Asking a small binder to grip a plant protein, one replacement at a time

The target is a Bet v I/Major latex protein domain-containing protein from Cucurbitaceae, the gourd family, and the sequence may be a single domain of it: MAQIAKISEQLQLKSSAHKFYDFFTNKMDSLIQMFPHIFTSYKILEGNGFAHASVIHIKYNIGGPAEMKERLAFDDANKSIAFEVFEGDLLRDFEVFKMKMQVNNEKGSNGSLVNWSIEFVKANEDVAAPHQYLTIAAQTSKTLDDYLCNN

The starting binder is a minibinder of 70 residues: MSRAALEYAFDLVQALLDFFRAGGDEDNPEIRAQFARLQERYDGFPPEEREELDEIAEKQVDFFRRPFRR

Co-folded model of the target and the binder:
Amino acid sequence: MAQIAKISEQLQLKSSAHKFYDFFTNKMDSLIQMFPHIFTSYKILEGNGFAHASVIHIKYNIGGPAEMKERLAFDDANKSIAFEVFEGDLLRDFEVFKMKMQVNNEKGSNGSLVNWSIEFVKANEDVAAPHQYLTIAAQTSKTLDDYLCNN
Amino acid sequence: MSRAALEYAFDLVQALLDFFRAGGDEDNPEIRAQFARLQERYDGFPPEEREELDEIAEKQVDFFRRPFRR
Repeated sequence: MAQIAKISEQLQLKSSAHKFYDFFTNKMDSLIQMFPHIFTSYKILEGNGFAHASVIHIKYNIGGPAEMKERLAFDDANKSIAFEVFEGDLLRDFEVFKMKMQVNNEKGSNGSLVNWSIEFVKANEDVAAPHQYLTIAAQTSKTLDDYLCNN
Repeated sequence: MSRAALEYAFDLVQALLDFFRAGGDEDNPEIRAQFARLQERYDGFPPEEREELDEIAEKQVDFFRRPFRR
């Protein structure tokens, strides 16, 4: 693990941190269905739905069809979610891949700030950092925020 | 699919959000213009990408039409 790296991206939301976080805890199946160009199907392998310690098998398309299994960790007090990938196509390129979402209320506003980060270890030097996953997370977050503001 | 097709799919989700926010009014001129611009981009994709985009669009429309998605 000598080469653990981290990248992150942050964006401002119109929604409160509570409202944005609650969509992930209560409506993650709707989130997946909103973006069928990214998420083609999913299955709960362990746990009761999209909950803390659940294991999810996701089929997705980011530059081609792929799939992964990930473990979810919810931290309600801090409004954060970790997605630890332990099996799947992206592990050909990454020995470690853990994505995290953190949302906090923004000082002086009714909105919030969401931070997406990825901790990773490249399988070899030729592997690019996984920026495309942050770009997708940011795009989905922007669309979800617009959805929440009008529903 | 290509980056351009992925960007089109995201813009289509936004257009659907705008459409349903406007009460689903097919005659709204701003909505019609938005979809006309998307149609122009769609026409520029290869046939195999258009097939993928058609399947995606159907699922997107189905999502926004379903009452339990709220």

The site on the target has two helical sides and a loop between them. One helix offers Ser30, Gln33 and Met34, and runs into a loop holding Phe35, Pro36, His37 and Ile38. The helix near the end of the chain offers Ile136, Gln139, Thr140, Thr143, Asp146, Tyr147 and Asn150. The binder meets this surface with its first and third helices. At the start, its Phe10 lay against the loop and the end helix, while its Phe63 sat among Ser30, Gln33, Met34 and Tyr147.

Both the structures and the outcomes below were computed, not measured, and whether any of these designs truly binds is unknown. Each variant was compared with the working design, meaning the best one so far.

The first variant carried V13N. Val13, on the binder's first helix, made only fleeting contact with the target's Met34, His37 and Thr143. Carrying V13N, the binder was predicted to attach to the target far more firmly, and the replacement was kept. Asn13 hydrogen-bonded through its side chain to the backbone of Met34 and rested on Phe35 and His37. Valine's side chain cannot form such a bond, which probably explains much of the gain.

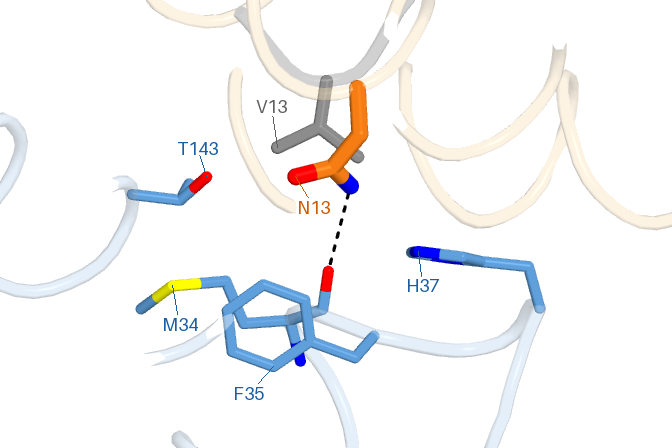
V13N in close-up with the target's Met34, Phe35, His37 and Thr143; the old side chain is gray, the new one orange and the target's residues blue. Only one of the repeated predictions is pictured each time, with dashes for its possible hydrogen bonds; a bond that most other predictions lack is treated as absent in the text.

Next came F63N, on the third helix. Phe63 nestled against the target's Ser30, Gln33, Met34 and Tyr147. Swapping in F63N was predicted to leave a far weaker binder of the target, so phenylalanine stayed. The model gave no trustworthy placement for Asn63. A likely reason is that a small polar side chain cannot replace the broad nonpolar surface of a ring beside Met34.

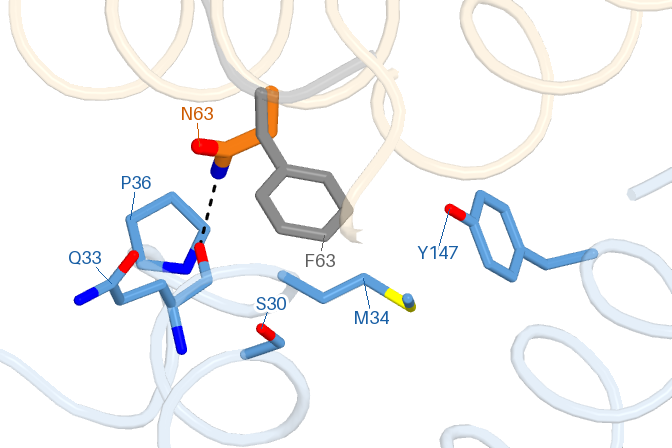
F63N in close-up, with the target's Ser30, Gln33, Met34 and Tyr147 among the residues drawn.

The variant R21A + A22N + P67E changed the ends of both contacting helices. Arg21 lay on the target's Asn150, Ala22 had no lasting contact, and Pro67 rested on Tyr147. The predicted affinity class for the trio was improved, and all three were carried forward. Ala21 still touched Asn150 and Asn22 still touched nothing. Glu67 kept its place on Tyr147, adding a side-chain hydrogen bond there and a backbone one to Asn151. Those new bonds may account for the gain, but the three replacements were not tested separately.

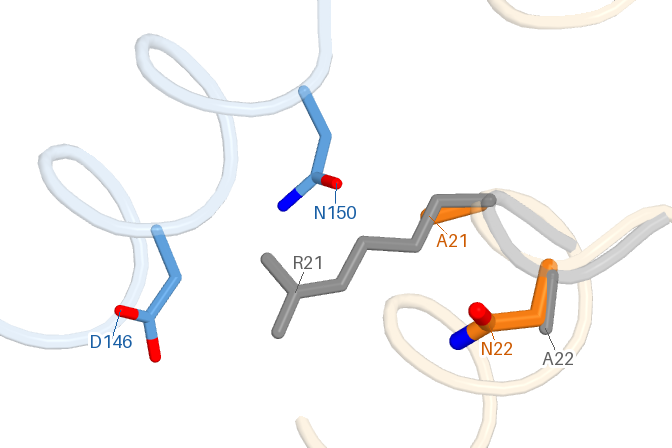
R21A and A22N in close-up with the target's Asp146 and Asn150.

M1S + E7S + F63W followed. Met1 brushed the target's His37, Asn61, Gly63 and Gly64, Glu7 touched nothing steadily, and Phe63 now lay on Ser30, Gln33 and Met34. Placed in the working design, the trio was predicted to shift binding unfavorably, and it was set aside. Trp63 hydrogen-bonded to Ser30 and packed against Gln33, Met34 and Tyr147, yet the binder's Phe64 lost Met34 and its Phe68 lost Asn150. The bulkier tryptophan may have disturbed its neighbors, though the other two replacements could have contributed.

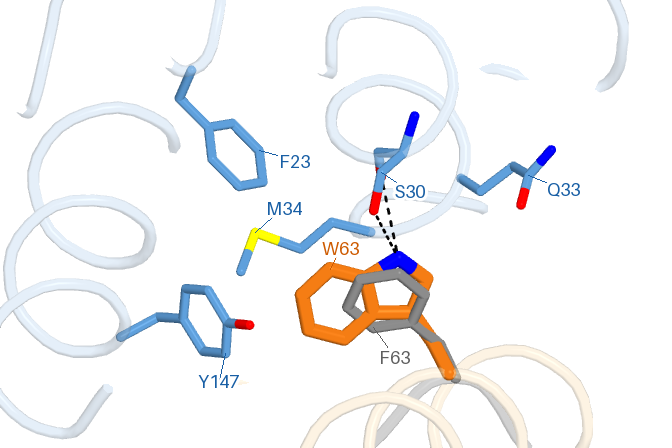
F63W in close-up with the target's Ser30, Gln33, Met34 and Tyr147 among the residues drawn.

I56K + F63I + F64I altered three nonpolar residues of the third helix. Ile56 rested on the target's Pro36 and His37, Phe63 on Ser30, Gln33 and Met34, and Phe64 on Met34. This variant was one to drop, predicted to bind the target far worse. None of the three new side chains was placed reliably. Setting lysine's charge against Pro36 while removing two rings plausibly weakened the nonpolar contact, but the shares cannot be separated.

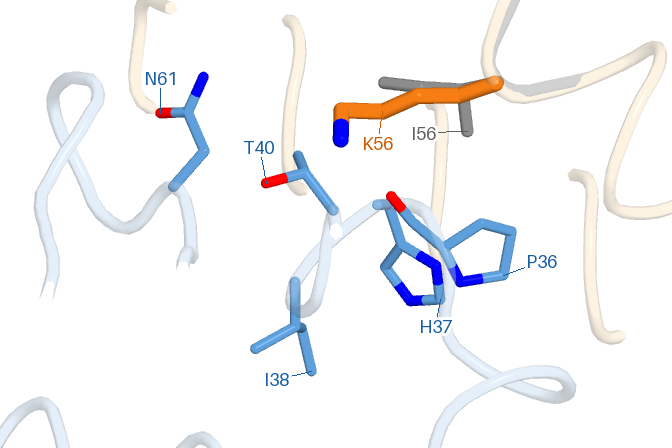
I56K, laid onto the earlier design's pose, with the target's Pro36, His37 and Asn61 among the residues drawn.

N13L returned to position 13, where Asn13 bonded to the backbone of the target's Met34 and touched His37. Carrying N13L, the binder was predicted to attach far less firmly, so asparagine stayed. Leu13 did pack against Phe35 and Thr143, but the bond to Met34 was gone, as were hydrogen bonds from the binder's Gln14 and Gln60. With valine also weaker here, the polar side chain itself appears to matter.

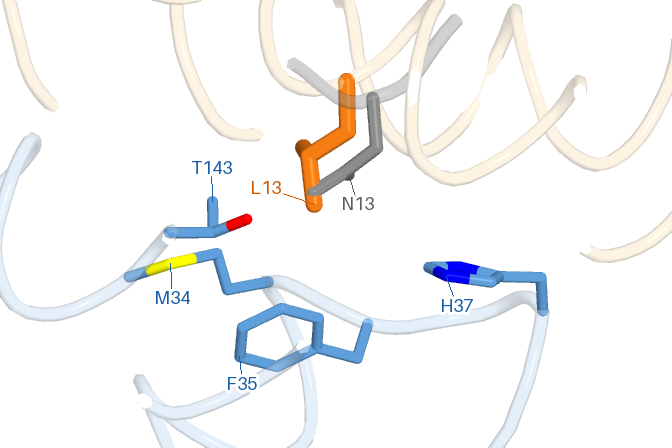
N13L in close-up with the target's Met34, Phe35, His37 and Thr143.

Q60M came next. Gln60, on the third helix, lay on the target's Pro36 and hydrogen-bonded to His37. Swapping in Q60M was predicted to leave a stronger binder of the target, and methionine joined the working design. Met60 gave up the hydrogen bond but packed on both Pro36 and His37, and the binder's Asn13 regained contact with Phe35. A flexible nonpolar side chain probably suits the proline surface better than an amide does.

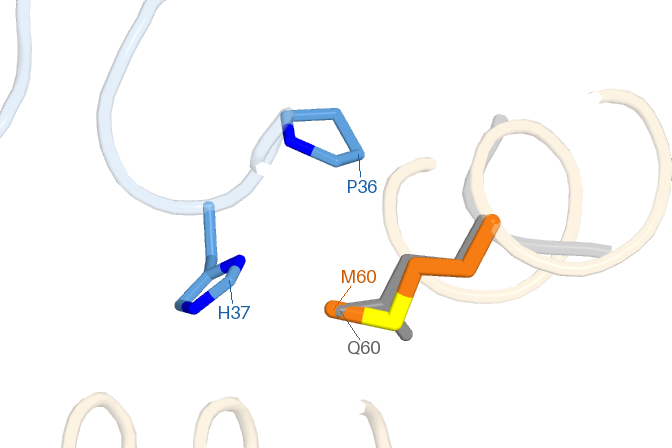
Q60M in close-up with the target's Pro36 and His37.

F68M tested the far end of the third helix, where Phe68 covered the target's Tyr147, Asn150 and Asn151. The predicted affinity class for F68M was unaltered, and the working design kept its phenylalanine. Met68 held on to Tyr147 only, and the binder's Glu67 lost its side-chain bond to the same residue. Methionine is also nonpolar, which may be enough at this position.

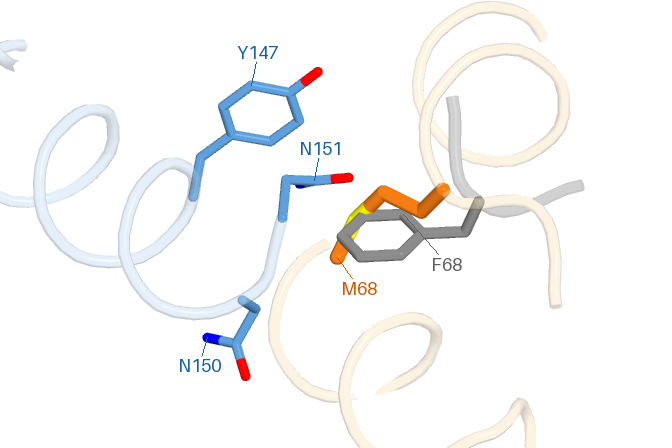
F68M in close-up with the target's Tyr147, Asn150 and Asn151.

I56S + F64V + E67Y again changed several third-helix residues. Ile56 sat on the target's Pro36 and His37, Phe64 on Met34, and Glu67 was bonded to Tyr147 and, through its backbone, to Asn151. Placed in the working design, the trio was predicted to shift binding strongly in the wrong direction, and it was not kept. Ser56 kept both contacts, Val64 moved to Tyr147, and Tyr67 bonded to the backbone of Tyr147 but lost Asn151. The smaller side chains at 56 and 64 probably cover less nonpolar surface, though no single replacement can be blamed.

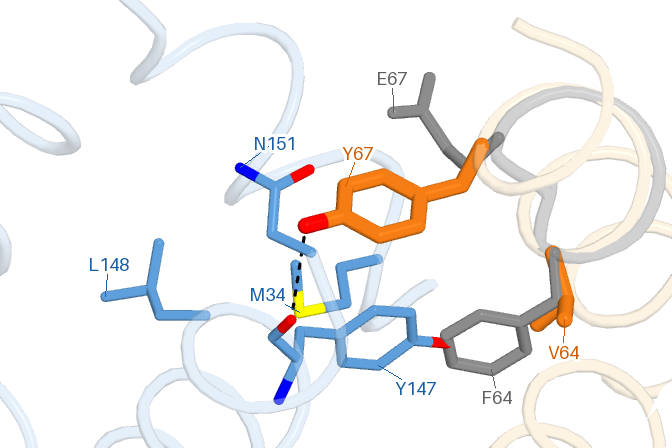
E67Y and F64V in close-up, with the target's Met34, Tyr147 and Asn151 among the residues drawn.

L6I + A9K + N13H changed one face of the first helix. Leu6 and Ala9 both lay on the target's His37, and Asn13 held the backbone of Met34 while touching Phe35 and His37. This was another variant to drop, predicted to bind the target far worse. No new side chain had a dependable position. Lysine's length and charge may fit poorly where small alanine sat, but the changes at 6 and 13 are equally open to suspicion.

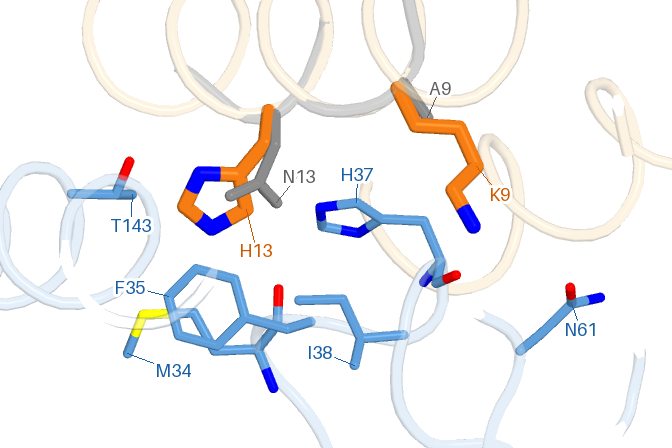
N13H and A9K, laid onto the earlier design's pose, with the target's Met34, Phe35 and His37 among the residues drawn.

R66K touched a single polar contact, the hydrogen bond from Arg66 to the target's Gln33. Carrying R66K, the binder was predicted to attach with about equal firmness, so arginine remained. Lys66 made no lasting contact. The positive charge was preserved, and the lost bond seems to have contributed little.

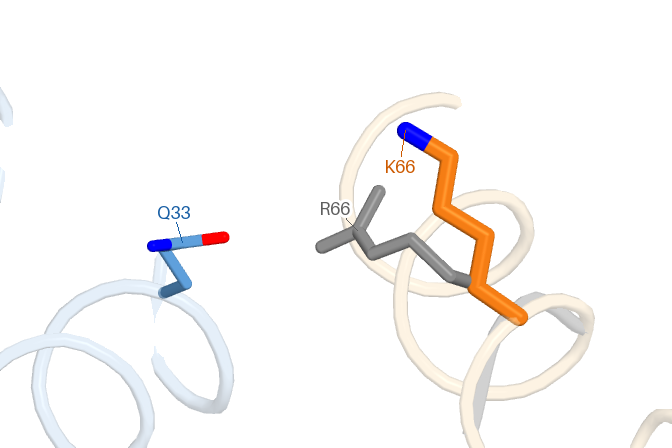
R66K in close-up with the target's Gln33.

L17F + F63I + F64W shuffled large nonpolar side chains. Leu17, on the first helix, packed against the target's Thr143, Asp146 and Tyr147; Phe63 lay on Ser30, Gln33 and Met34, and Phe64 on Met34. Swapping in the three was predicted to leave a far weaker binder, and none was kept. Phe17 lost Thr143, Ile63 lost Ser30, and Trp64 gained Thr143. Changes in side-chain size may have upset the fit, but which one mattered most is unresolved.

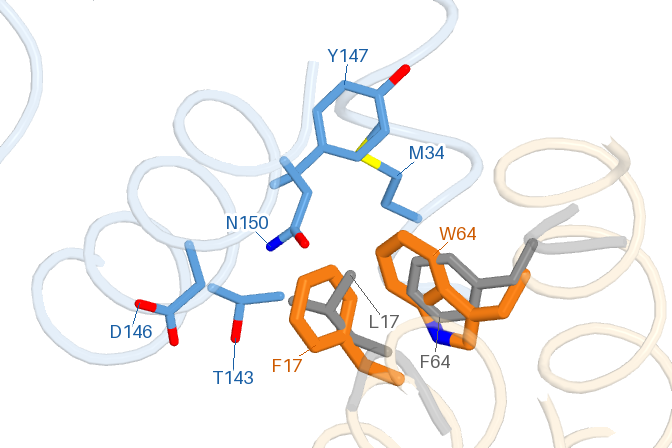
L17F and F64W in close-up, with the target's Met34, Thr143 and Tyr147 among the residues drawn.

E7P placed a proline in the first helix, where Glu7 had no steady contact with the target. The predicted affinity class for E7P was unaltered, and glutamate stayed. Pro7 touched nothing either, although the binder's Leu6 lost His37 and its Glu52 lost a hydrogen bond to Asn61. Proline often disturbs helices, and the contacts do not explain why it cost so little here.

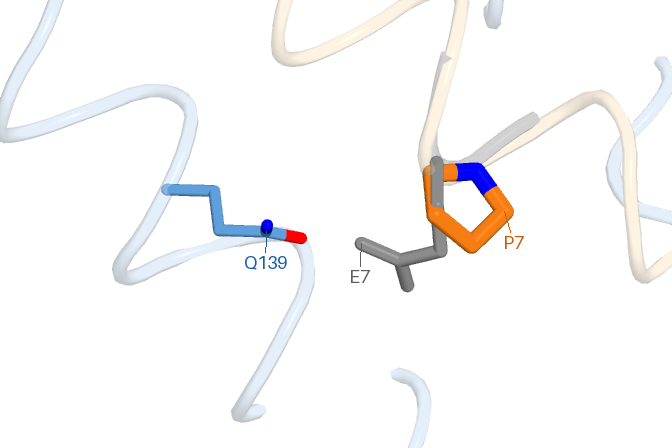
E7P in close-up with the target's Gln139.

E67R reversed the charge at a position where Glu67 bonded to the target's Tyr147 and Asn151. Placed in the working design, E67R was predicted to leave binding about where it was, and it was not adopted. Arg67 bonded to Ser30 instead, still lay on Tyr147, and kept the backbone bond to Asn151. The new contacts may simply have offset the lost one.

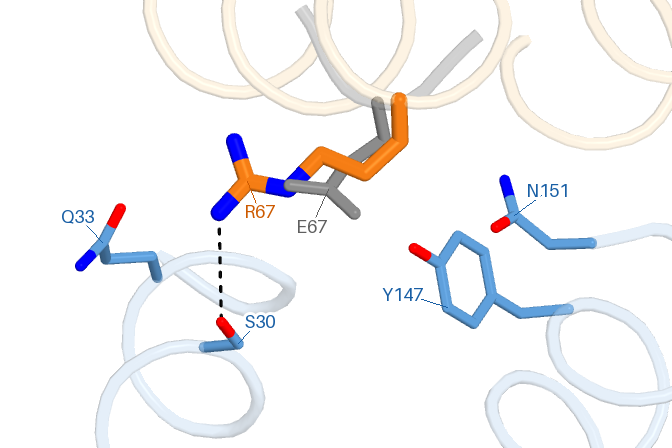
E67R in close-up with the target's Ser30, Gln33, Tyr147 and Asn151.

M60T + F63I + F64M trimmed the third helix's nonpolar face. Met60 covered the target's Pro36 and His37, Phe63 lay on Ser30, Gln33 and Met34, and Phe64 on Met34. The variant was a drop, predicted to bind far worse. None of the new side chains settled in a reliable position. Loss of nonpolar bulk and of both rings is a reasonable suspect, with the shares unknown.

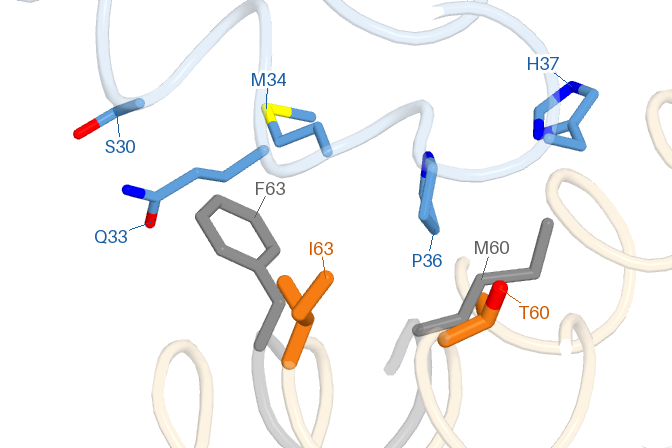
F63I and M60T in close-up with the target's Ser30, Gln33, Met34, Pro36 and His37.

N13L + M60L + R66L put leucine at three positions. Asn13 held the Met34 backbone and touched Phe35 and His37, Met60 lay on Pro36 and His37, and Arg66 bonded to Gln33. Carrying the three, the binder was predicted to attach far less firmly, and the working design stood. Leu13 again lost the Met34 bond, Leu60 lost His37, and Leu66 touched nothing steadily. N13L had been just as unfavorable alone, so the other two cannot be judged from this result.

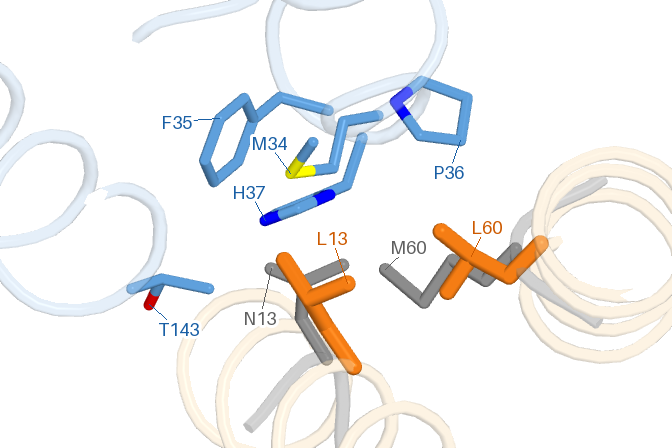
N13L and M60L in close-up with the target's Met34, Phe35, Pro36, His37 and Thr143.

The best design overall therefore carries V13N, R21A, A22N, Q60M and P67E, and is predicted to bind far better than the start: MSRAALEYAFDLNQALLDFFANGGDEDNPEIRAQFARLQERYDGFPPEEREELDEIAEKMVDFFRREFRR

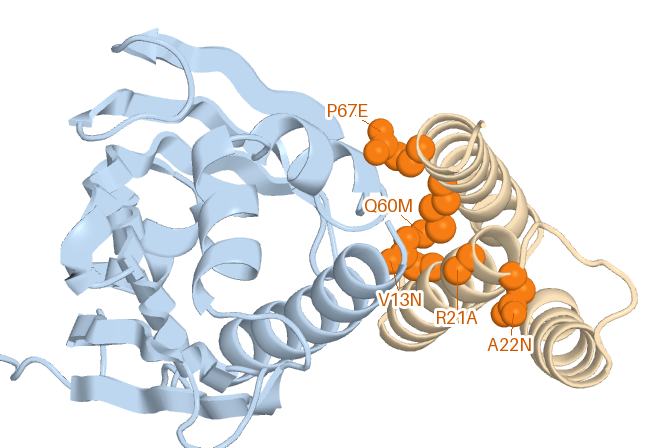
The whole final complex, with the target pale blue, the binder pale orange and the side chains that differ from the start shown as orange spheres.

What does this target want from a binder? The predictions favor asparagine at position 13, where its side chain can reach the backbone of Met34; valine and leucine were both far weaker. They favor phenylalanine at 63, against Ser30, Gln33 and Met34. Asparagine failed there on its own, while isoleucine and tryptophan fared poorly only in company. At 60, methionine over Pro36 and His37 was preferred to glutamine.

Other advice is softer. Keeping Ile56, Phe64 and Leu17 nonpolar and close to their present size looks prudent, but their replacements were always tested in groups. The same doubt covers Leu6 and Ala9 beside His37. At the edge, positions 7, 66, 67 and 68 each tolerated at least one single replacement, so they look like places to adjust other properties. Above all, the predictions advise against trading the Met34 backbone bond for extra greasy contact, or stripping the rings from the third helix.